# Nanobody substitutions against a Methylophilus gamma-glutamylcyclotransferase AIG2-like protein

A surface that mixes nonpolar and charged side chains sets a binder two tasks: to cover the nonpolar groups closely, and to compensate any charges that it shields from water. The site considered here, on a gamma-glutamylcyclotransferase AIG2-like domain-containing protein from Methylophilus, is such a surface. Its helices and adjoining loops present tyrosines and aliphatic residues alongside an arginine and several carboxylates. All complexes described below are computer models, and the binding outcomes are predictions drawn from them rather than measurements.

Target sequence: MSDLLFVYGTLRKGNHNAMARYLAENAEFITEGWFQGRMFHITYYPGVITSESDSDRVYGEIYRLHDPVTMLNVLDDYEECAQQHIQPAEYKRSYVSINAINGKRYDTVWIYLYQWSVEDKAQIKSGDFMQQRPLN

Starting nanobody sequence: EVQLLESGGGLVQPGGSLRLSCAASGRTISTFIMAWFRQAPGKERELVSEIFRNGVTYYADSVKGRFTISRDNSKNTLYLQMNSLKPEDTAVYYCNAEPAPRRGEPDYWGQGTLVTVSS

Residues are numbered sequentially along each chain, not by an antibody scheme. Every substitution is made in the binder and compared with the parent sequence, meaning the best design at that point, which is initially the starting nanobody.

## Trial 1. Glu98Ile

Glu98Ile, in CDR3, gives a large predicted loss. The parent's glutamate lies against target Asn17 and Ala18 and hydrogen-bonds to the Ala18 backbone. Isoleucine cannot form that bond, and the variant has no reliably modeled binding position, which suggests that the glutamate helps anchor the loop.

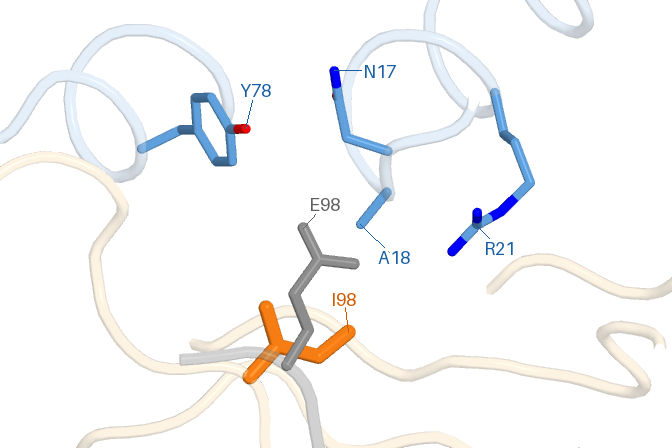
Glu98Ile near target Asn17, Ala18, Arg21 and Tyr78, with the old side chain in gray, the new one in orange and target residues in blue. Here and below, any dashes link polar atoms that lie close in one sampled model; the text follows the consensus of the predictions, so the two can differ.

## Trial 2. Arg53Lys/Asn54Trp

The CDR2 pair Arg53Lys/Asn54Trp underperforms in silico. Binder Arg53 forms salt bridges with target Asp77 and Glu80 and a hydrogen bond to the Asp77 backbone, whereas lysine retains only the Asp77 salt bridge. Tryptophan rests on target Val74 and Asp77, which the asparagine only grazes, but binder Phe52 and Val56 lose contact with Val74. Either the reduced polar bonding or the added bulk could be responsible.

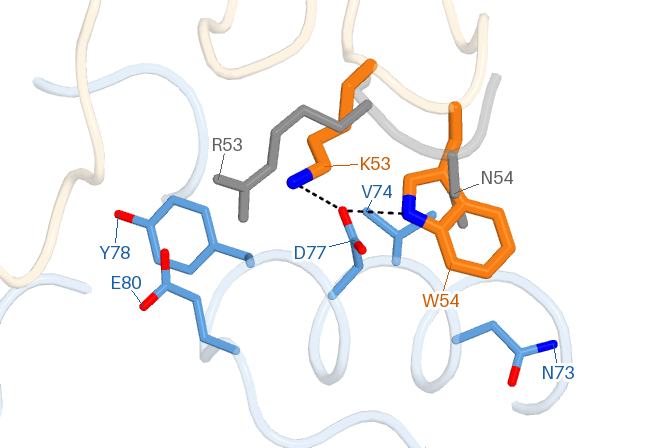
Arg53Lys/Asn54Trp with target Asn73, Val74, Asp77, Tyr78 and Glu80.

## Trial 3. Pro101Ser

With Pro101Ser, the nanobody is much less likely to bind, by the model. The proline ring in CDR3 sits against target Tyr78, and the serine variant cannot be placed with confidence. A small, polar side chain probably offers too little nonpolar surface to that aromatic ring.

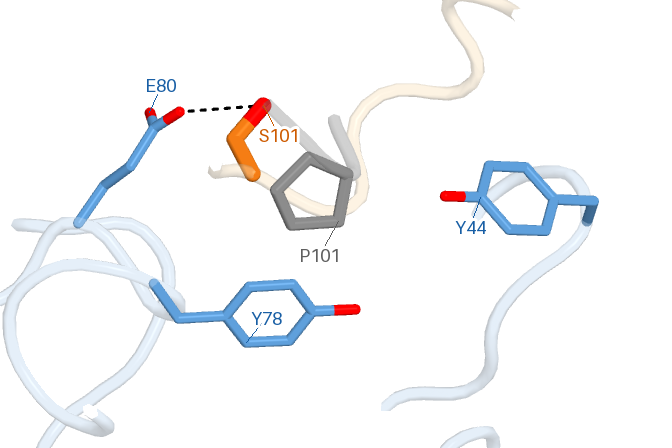
Pro101Ser with target Tyr44, Tyr78 and Glu80.

## Trial 4. Phe52Trp

Phe52Trp is predicted to weaken binding sharply. This CDR2 phenylalanine nestles among target Ala18, Met19, Tyr22 and Val74, a largely hydrophobic helical patch. No dependable arrangement emerges with tryptophan, so its larger ring may not fit the available space.

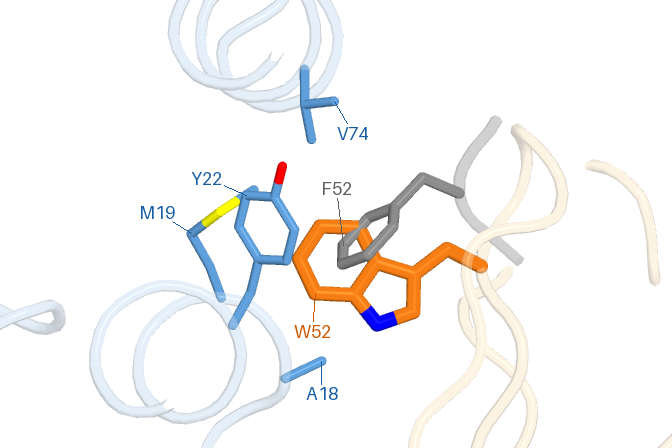
Phe52Trp with target Ala18, Met19, Tyr22 and Val74.

## Trial 5. Ala100Ser/Pro101Ile

Ala100Ser/Pro101Ile produces a large predicted gain. Where alanine scarcely reaches target Glu80, serine donates a hydrogen bond to it. Isoleucine preserves the proline's contact with target Tyr78 and extends to Thr10. Both changes suit their surroundings, pairing a hydroxyl with a carboxylate and a hydrocarbon with an aromatic ring, although their contributions cannot be separated. Both are carried into the new parent sequence.

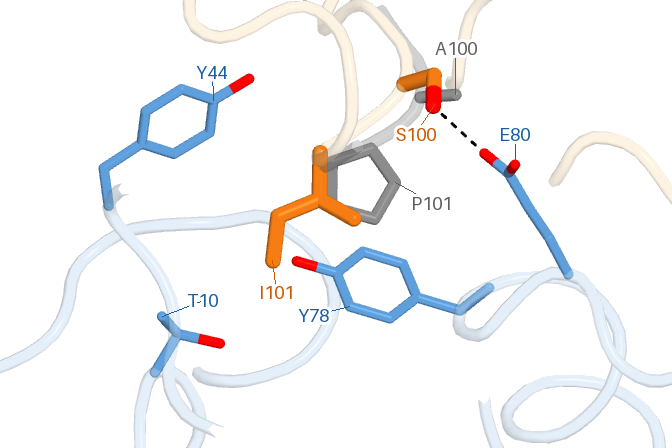
Ala100Ser/Pro101Ile with target Thr10, Tyr44, Tyr78 and Glu80.

## Trial 6. Glu50Leu

Glu50Leu leaves predicted binding essentially unchanged. The CDR2 glutamate's salt bridge with target Arg21 gives way to leucine packing against target Tyr22. Nearby contacts also rearrange: binder Phe37 meets target Ala18 as binder Ile33 and Phe52 leave it, and binder Arg45 hydrogen-bonds to target Arg21 through backbone. The salt bridge thus appears replaceable, but the exchange brings no advantage and Glu50 stays.

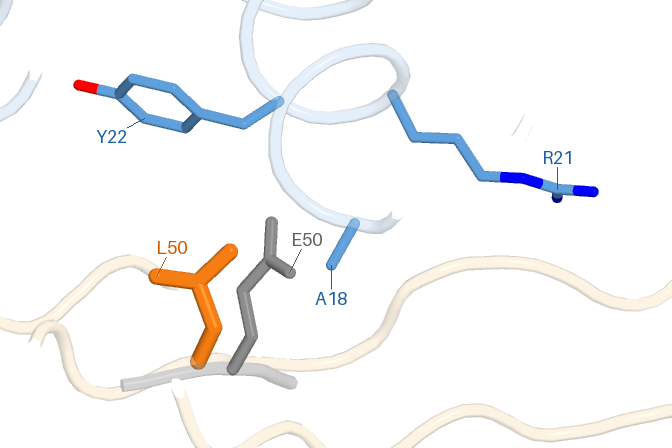
Glu50Leu with target Ala18, Arg21 and Tyr22.

## Trial 7. Pro99Gly

A large predicted loss follows Pro99Gly. Neither residue makes lasting contact with the target, so direct interactions do not explain it. Proline restricts the backbone while glycine frees it, and CDR3 may depend on that restraint. The effects reach CDR2, where binder Val56 separates from target Thr70 and binder Tyr58 loses its hydrogen bond to target Glu25.

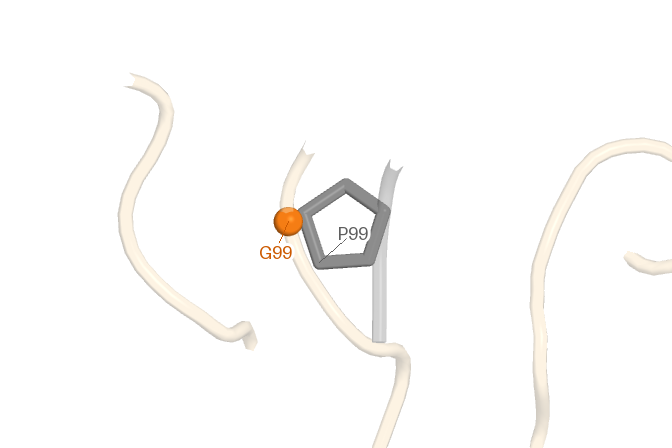
Pro99Gly, with no target residue close enough to be drawn.

## Trial 8. Arg53Leu/Gly104Ala

Arg53Leu/Gly104Ala underperforms badly in silico. In the parent sequence, Arg53 engages both the carboxylate and the backbone of target Asp77, while Gly104 in CDR3 makes a backbone hydrogen bond with target Tyr44. Leucine removes the charge and the side-chain donors, and alanine may disfavor a turn that glycine permits. The variant's placement is uncertain, and the loss cannot be assigned to one substitution.

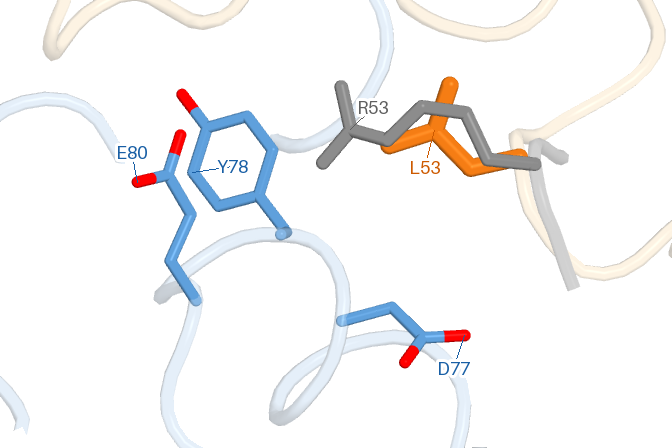
Arg53Leu with target Asp77, Tyr78 and Glu80.

## Trial 9. Tyr58Phe/Ile101Thr

Tyr58Phe/Ile101Thr is predicted to weaken binding. Phenylalanine still lies against target Glu25 and Asn26 but lacks the hydroxyl that bonds to Glu25. Threonine keeps the contact with target Tyr78 and gains a backbone hydrogen bond with Tyr44, yet no longer reaches Thr10. The pair removes a polar group from a polar neighborhood and trims nonpolar surface beside an aromatic ring, and either change could be costly.

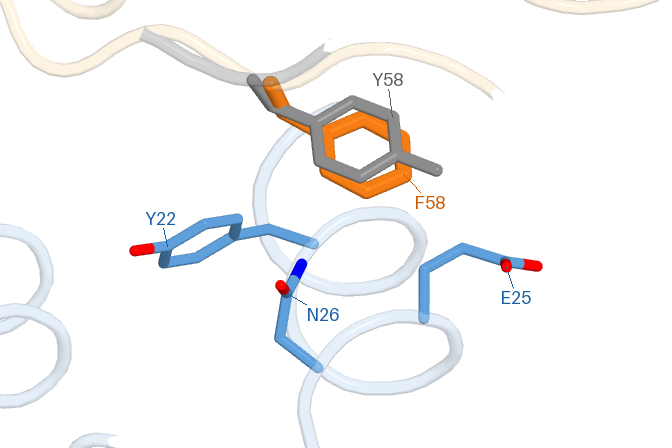
Tyr58Phe with target Tyr22, Glu25 and Asn26.

## Trial 10. Asn54Phe/Glu98Asp

The model rates Asn54Phe/Glu98Asp as far less likely to bind. The parent's Asn54 touches target Val74 and Asp77, and its Glu98 bonds to the backbone of target Ala18. The variant yields no trustworthy complex. Aspartate keeps the charge but may be too short for that bond, while phenylalanine may crowd the helix, as tryptophan possibly does in trial 2. Neither explanation is tested on its own.

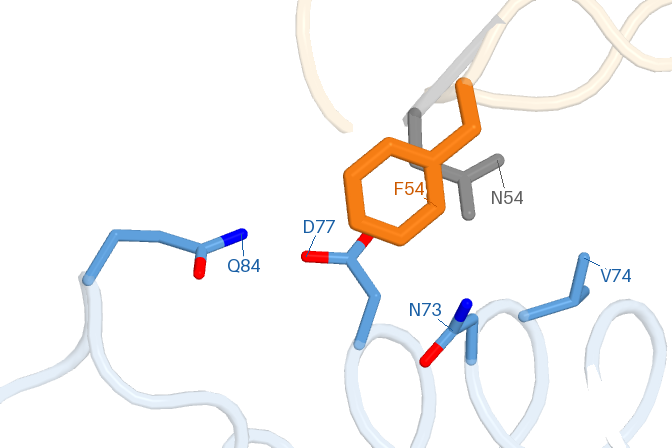
Asn54Phe with target Asn73, Val74, Asp77 and Gln84.

## Trial 11. Phe52Tyr

Phe52Tyr results in a large predicted loss. The ring remains against target Tyr22 and Val74 but trades contact with Ala18 for Met19. Since the only addition is a hydroxyl, the patch seems to tolerate little extra length or polarity, consistent with the tryptophan result.

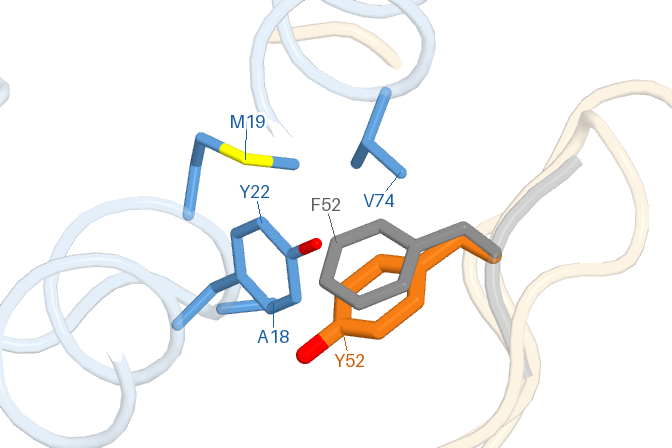
Phe52Tyr with target Ala18, Met19, Tyr22 and Val74.

## Trial 12. Val56Thr/Arg103Gly

Relative to the parent sequence, Val56Thr/Arg103Gly underperforms in silico. Binder Val56 covers target Thr70 and Val74, whereas the similarly shaped but more polar threonine meets only Val74. Binder Asn54 also loses its contact with Val74. Position 103 is at most in glancing contact with target Tyr44, before and after. Poorer nonpolar packing is a plausible cause, though glycine could also loosen CDR3.

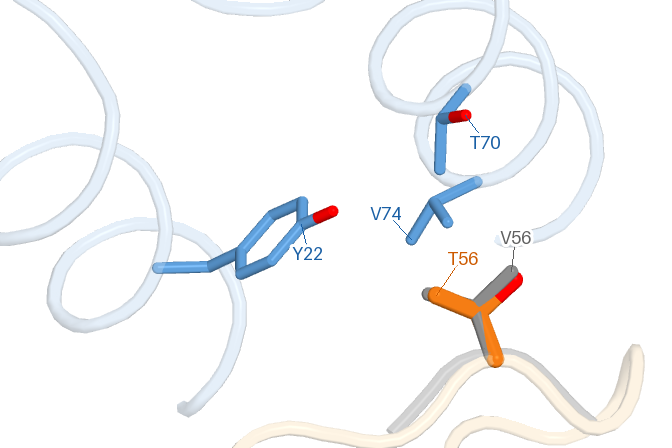
Val56Thr with target Tyr22, Thr70 and Val74.

## Trial 13. Phe52Asn/Tyr58Leu

Phe52Asn/Tyr58Leu is predicted to weaken binding greatly. Asparagine replaces the ring that fills the space between target Ala18, Tyr22 and Val74 with a small amide, and leucine cannot reproduce the tyrosine's hydrogen bond to target Glu25. The model finds no convincing position for this variant. The sensitivity of position 52 makes it a likely contributor, without excluding position 58.

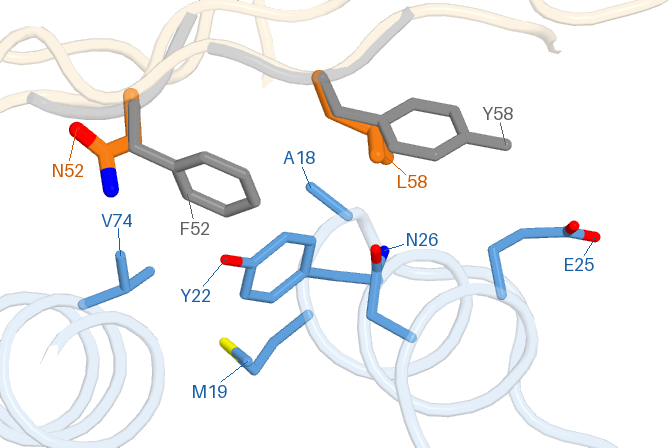
Phe52Asn/Tyr58Leu, laid onto the earlier design's pose, with target Ala18, Met19, Tyr22, Glu25, Asn26 and Val74.

## Trial 14. Phe52Tyr/Ser100Gly

For Phe52Tyr/Ser100Gly, the predicted loss is large. Tyrosine again shifts from target Ala18 to Met19, and glycine gives up the serine's hydrogen bond to target Glu80. A new salt bridge between binder Glu98 and target Arg21 evidently does not compensate. Because Phe52Tyr alone already causes a large predicted loss on this parent, the trial says little about the value of Ser100.

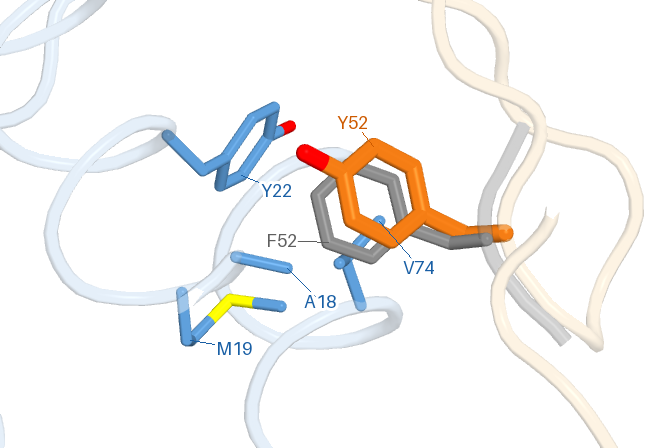
Phe52Tyr, from the Phe52Tyr/Ser100Gly variant, with target Ala18, Met19, Tyr22 and Val74.

## Trial 15. Arg53Ala/Arg102Val

Arg53Ala/Arg102Val falls far below the parent sequence in silico. Arg53 pairs with target Asp77, while Arg102 in CDR3 forms salt bridges with target Glu79 and Glu90, lies against Tyr45 and Tyr91, and makes hydrogen bonds involving backbone with Tyr44 and Glu79. Without the arginines, the modeled placement is unreliable. Short, neutral side chains probably leave this acidic region without partners, though the share of each is unknown.

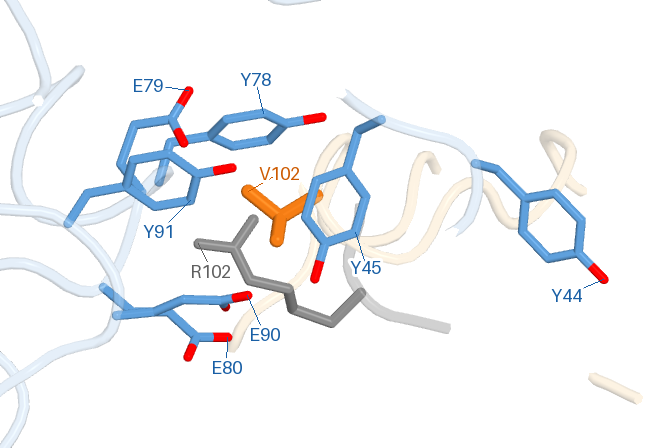
Arg102Val with target Tyr44, Tyr45, Glu79, Glu80, Glu90 and Tyr91.

## Trial 16. Tyr58Asn

Tyr58Asn is predicted to strengthen binding. Tyrosine hydrogen-bonds to target Glu25, whereas asparagine bonds to Asn26 and packs against Tyr22 and Glu25. Binder Leu47, Glu50 and Val56 gain contacts with target Arg21, Ala18 and Tyr22, respectively, although the contact of binder Asn54 with target Val74 and the bond of binder Gly104 to target Tyr44 disappear. The smaller polar side chain may let this face settle closer to the helix. Asn58 joins Ser100 and Ile101 in the parent sequence.

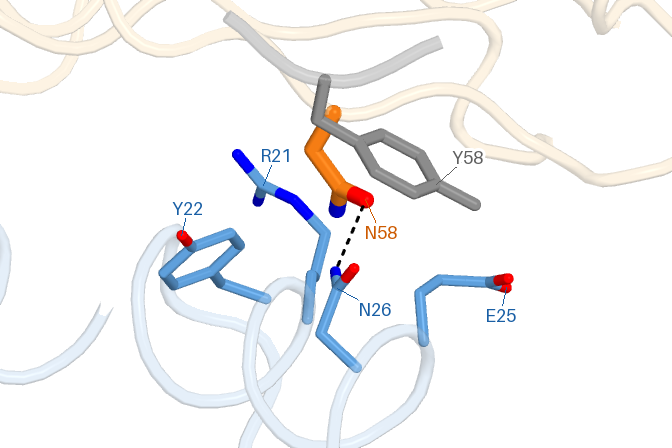
Tyr58Asn with target Arg21, Tyr22, Glu25 and Asn26.

## Trial 17. Arg102Glu

Arg102Glu makes the nanobody less likely to bind, by the model. In this parent, the arginine lies along target Glu80 and forms a salt bridge with Glu90. Glutamate holds no stable contact, and binder Ser100 loses its hydrogen bond to Glu80, although binder Ile101 now reaches target Tyr45. Repulsion between carboxylates is a reasonable explanation, and this single substitution supports a preference for positive charge here.

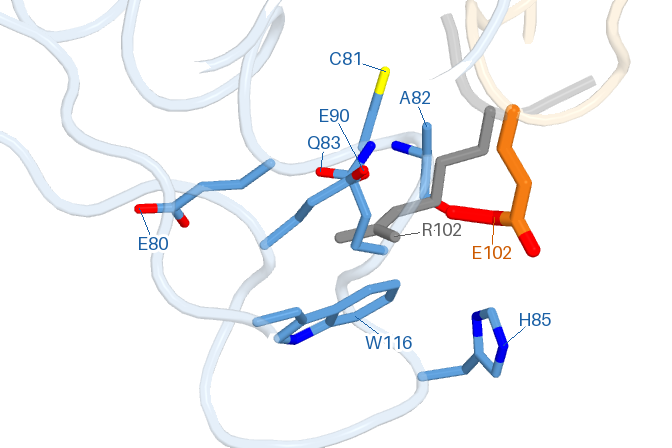
Arg102Glu with target residues including Glu80, Gln83, His85 and Glu90.

## Trial 18. Phe52Tyr

On the parent sequence containing Asn58, Phe52Tyr gives a predicted loss. Tyrosine keeps target Met19, Tyr22 and Val74 but again leaves Ala18. Binder Val56 separates from target Tyr22, binder Asn58 separates from target Glu25, and binder Glu98 exchanges a hydrogen bond to target Tyr78 for a salt bridge with Arg21. The penalty is milder than in trial 11, but the hydroxyl still appears to disturb the fit.

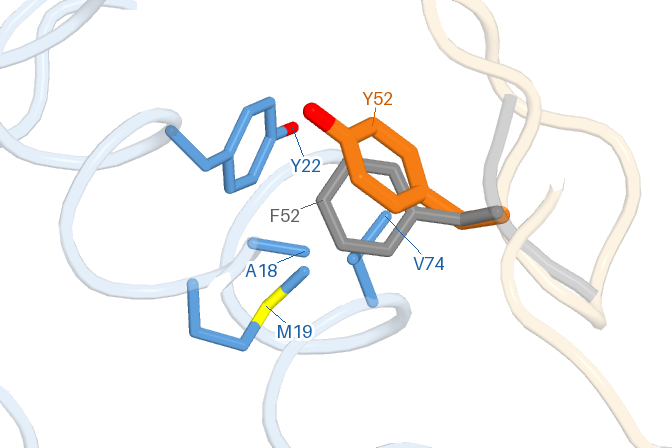
Phe52Tyr in the Asn58 design, with target Ala18, Met19, Tyr22 and Val74.

## The resulting design

The best design overall is that of trial 16, which carries Tyr58Asn/Ala100Ser/Pro101Ile. It far outperforms the starting nanobody in silico, and its interface is modeled with confidence.

Final nanobody sequence: EVQLLESGGGLVQPGGSLRLSCAASGRTISTFIMAWFRQAPGKERELVSEIFRNGVTNYADSVKGRFTISRDNSKNTLYLQMNSLKPEDTAVYYCNAEPSIRRGEPDYWGQGTLVTVSS

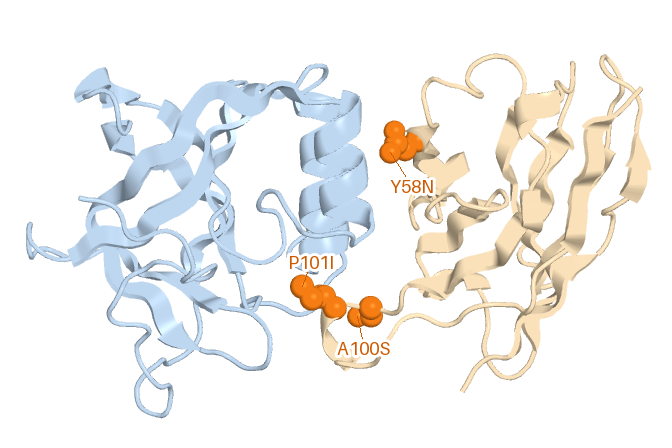
The whole final complex, with the target in pale blue, the binder in pale orange and the side chains that differ from the start as orange spheres.

## What the predictions favor at this site

At the hydrophobic patch of target Ala18, Met19, Tyr22 and Val74, the predictions favor phenylalanine at binder position 52, flanked by the nonpolar Ile33 and Val56. Beside target Asn26, they favor a compact polar residue, Asn58, over tyrosine.

In CDR3, the favored arrangement has Glu98 reaching the backbone of target Ala18, Pro99 presumably holding the loop's shape, and nonpolar bulk at position 101 against target Tyr78. Ser100, which bonds to target Glu80, and Ile101 are supported as a pair. The target's acidic side is best matched by Arg102 near Glu90 and Arg53 at Asp77, although position 53 is only ever changed alongside another. The salt bridge from binder Glu50 to target Arg21 appears optional.

The predictions argue against a larger or more polar ring at binder position 52, isoleucine at 98, glycine at 99, serine at 101 and negative charge at 102. On the weaker evidence of paired substitutions, they also disfavor bulky aromatics at 54, threonine at 56, a shortened acid at 98 and nonpolar residues at 58.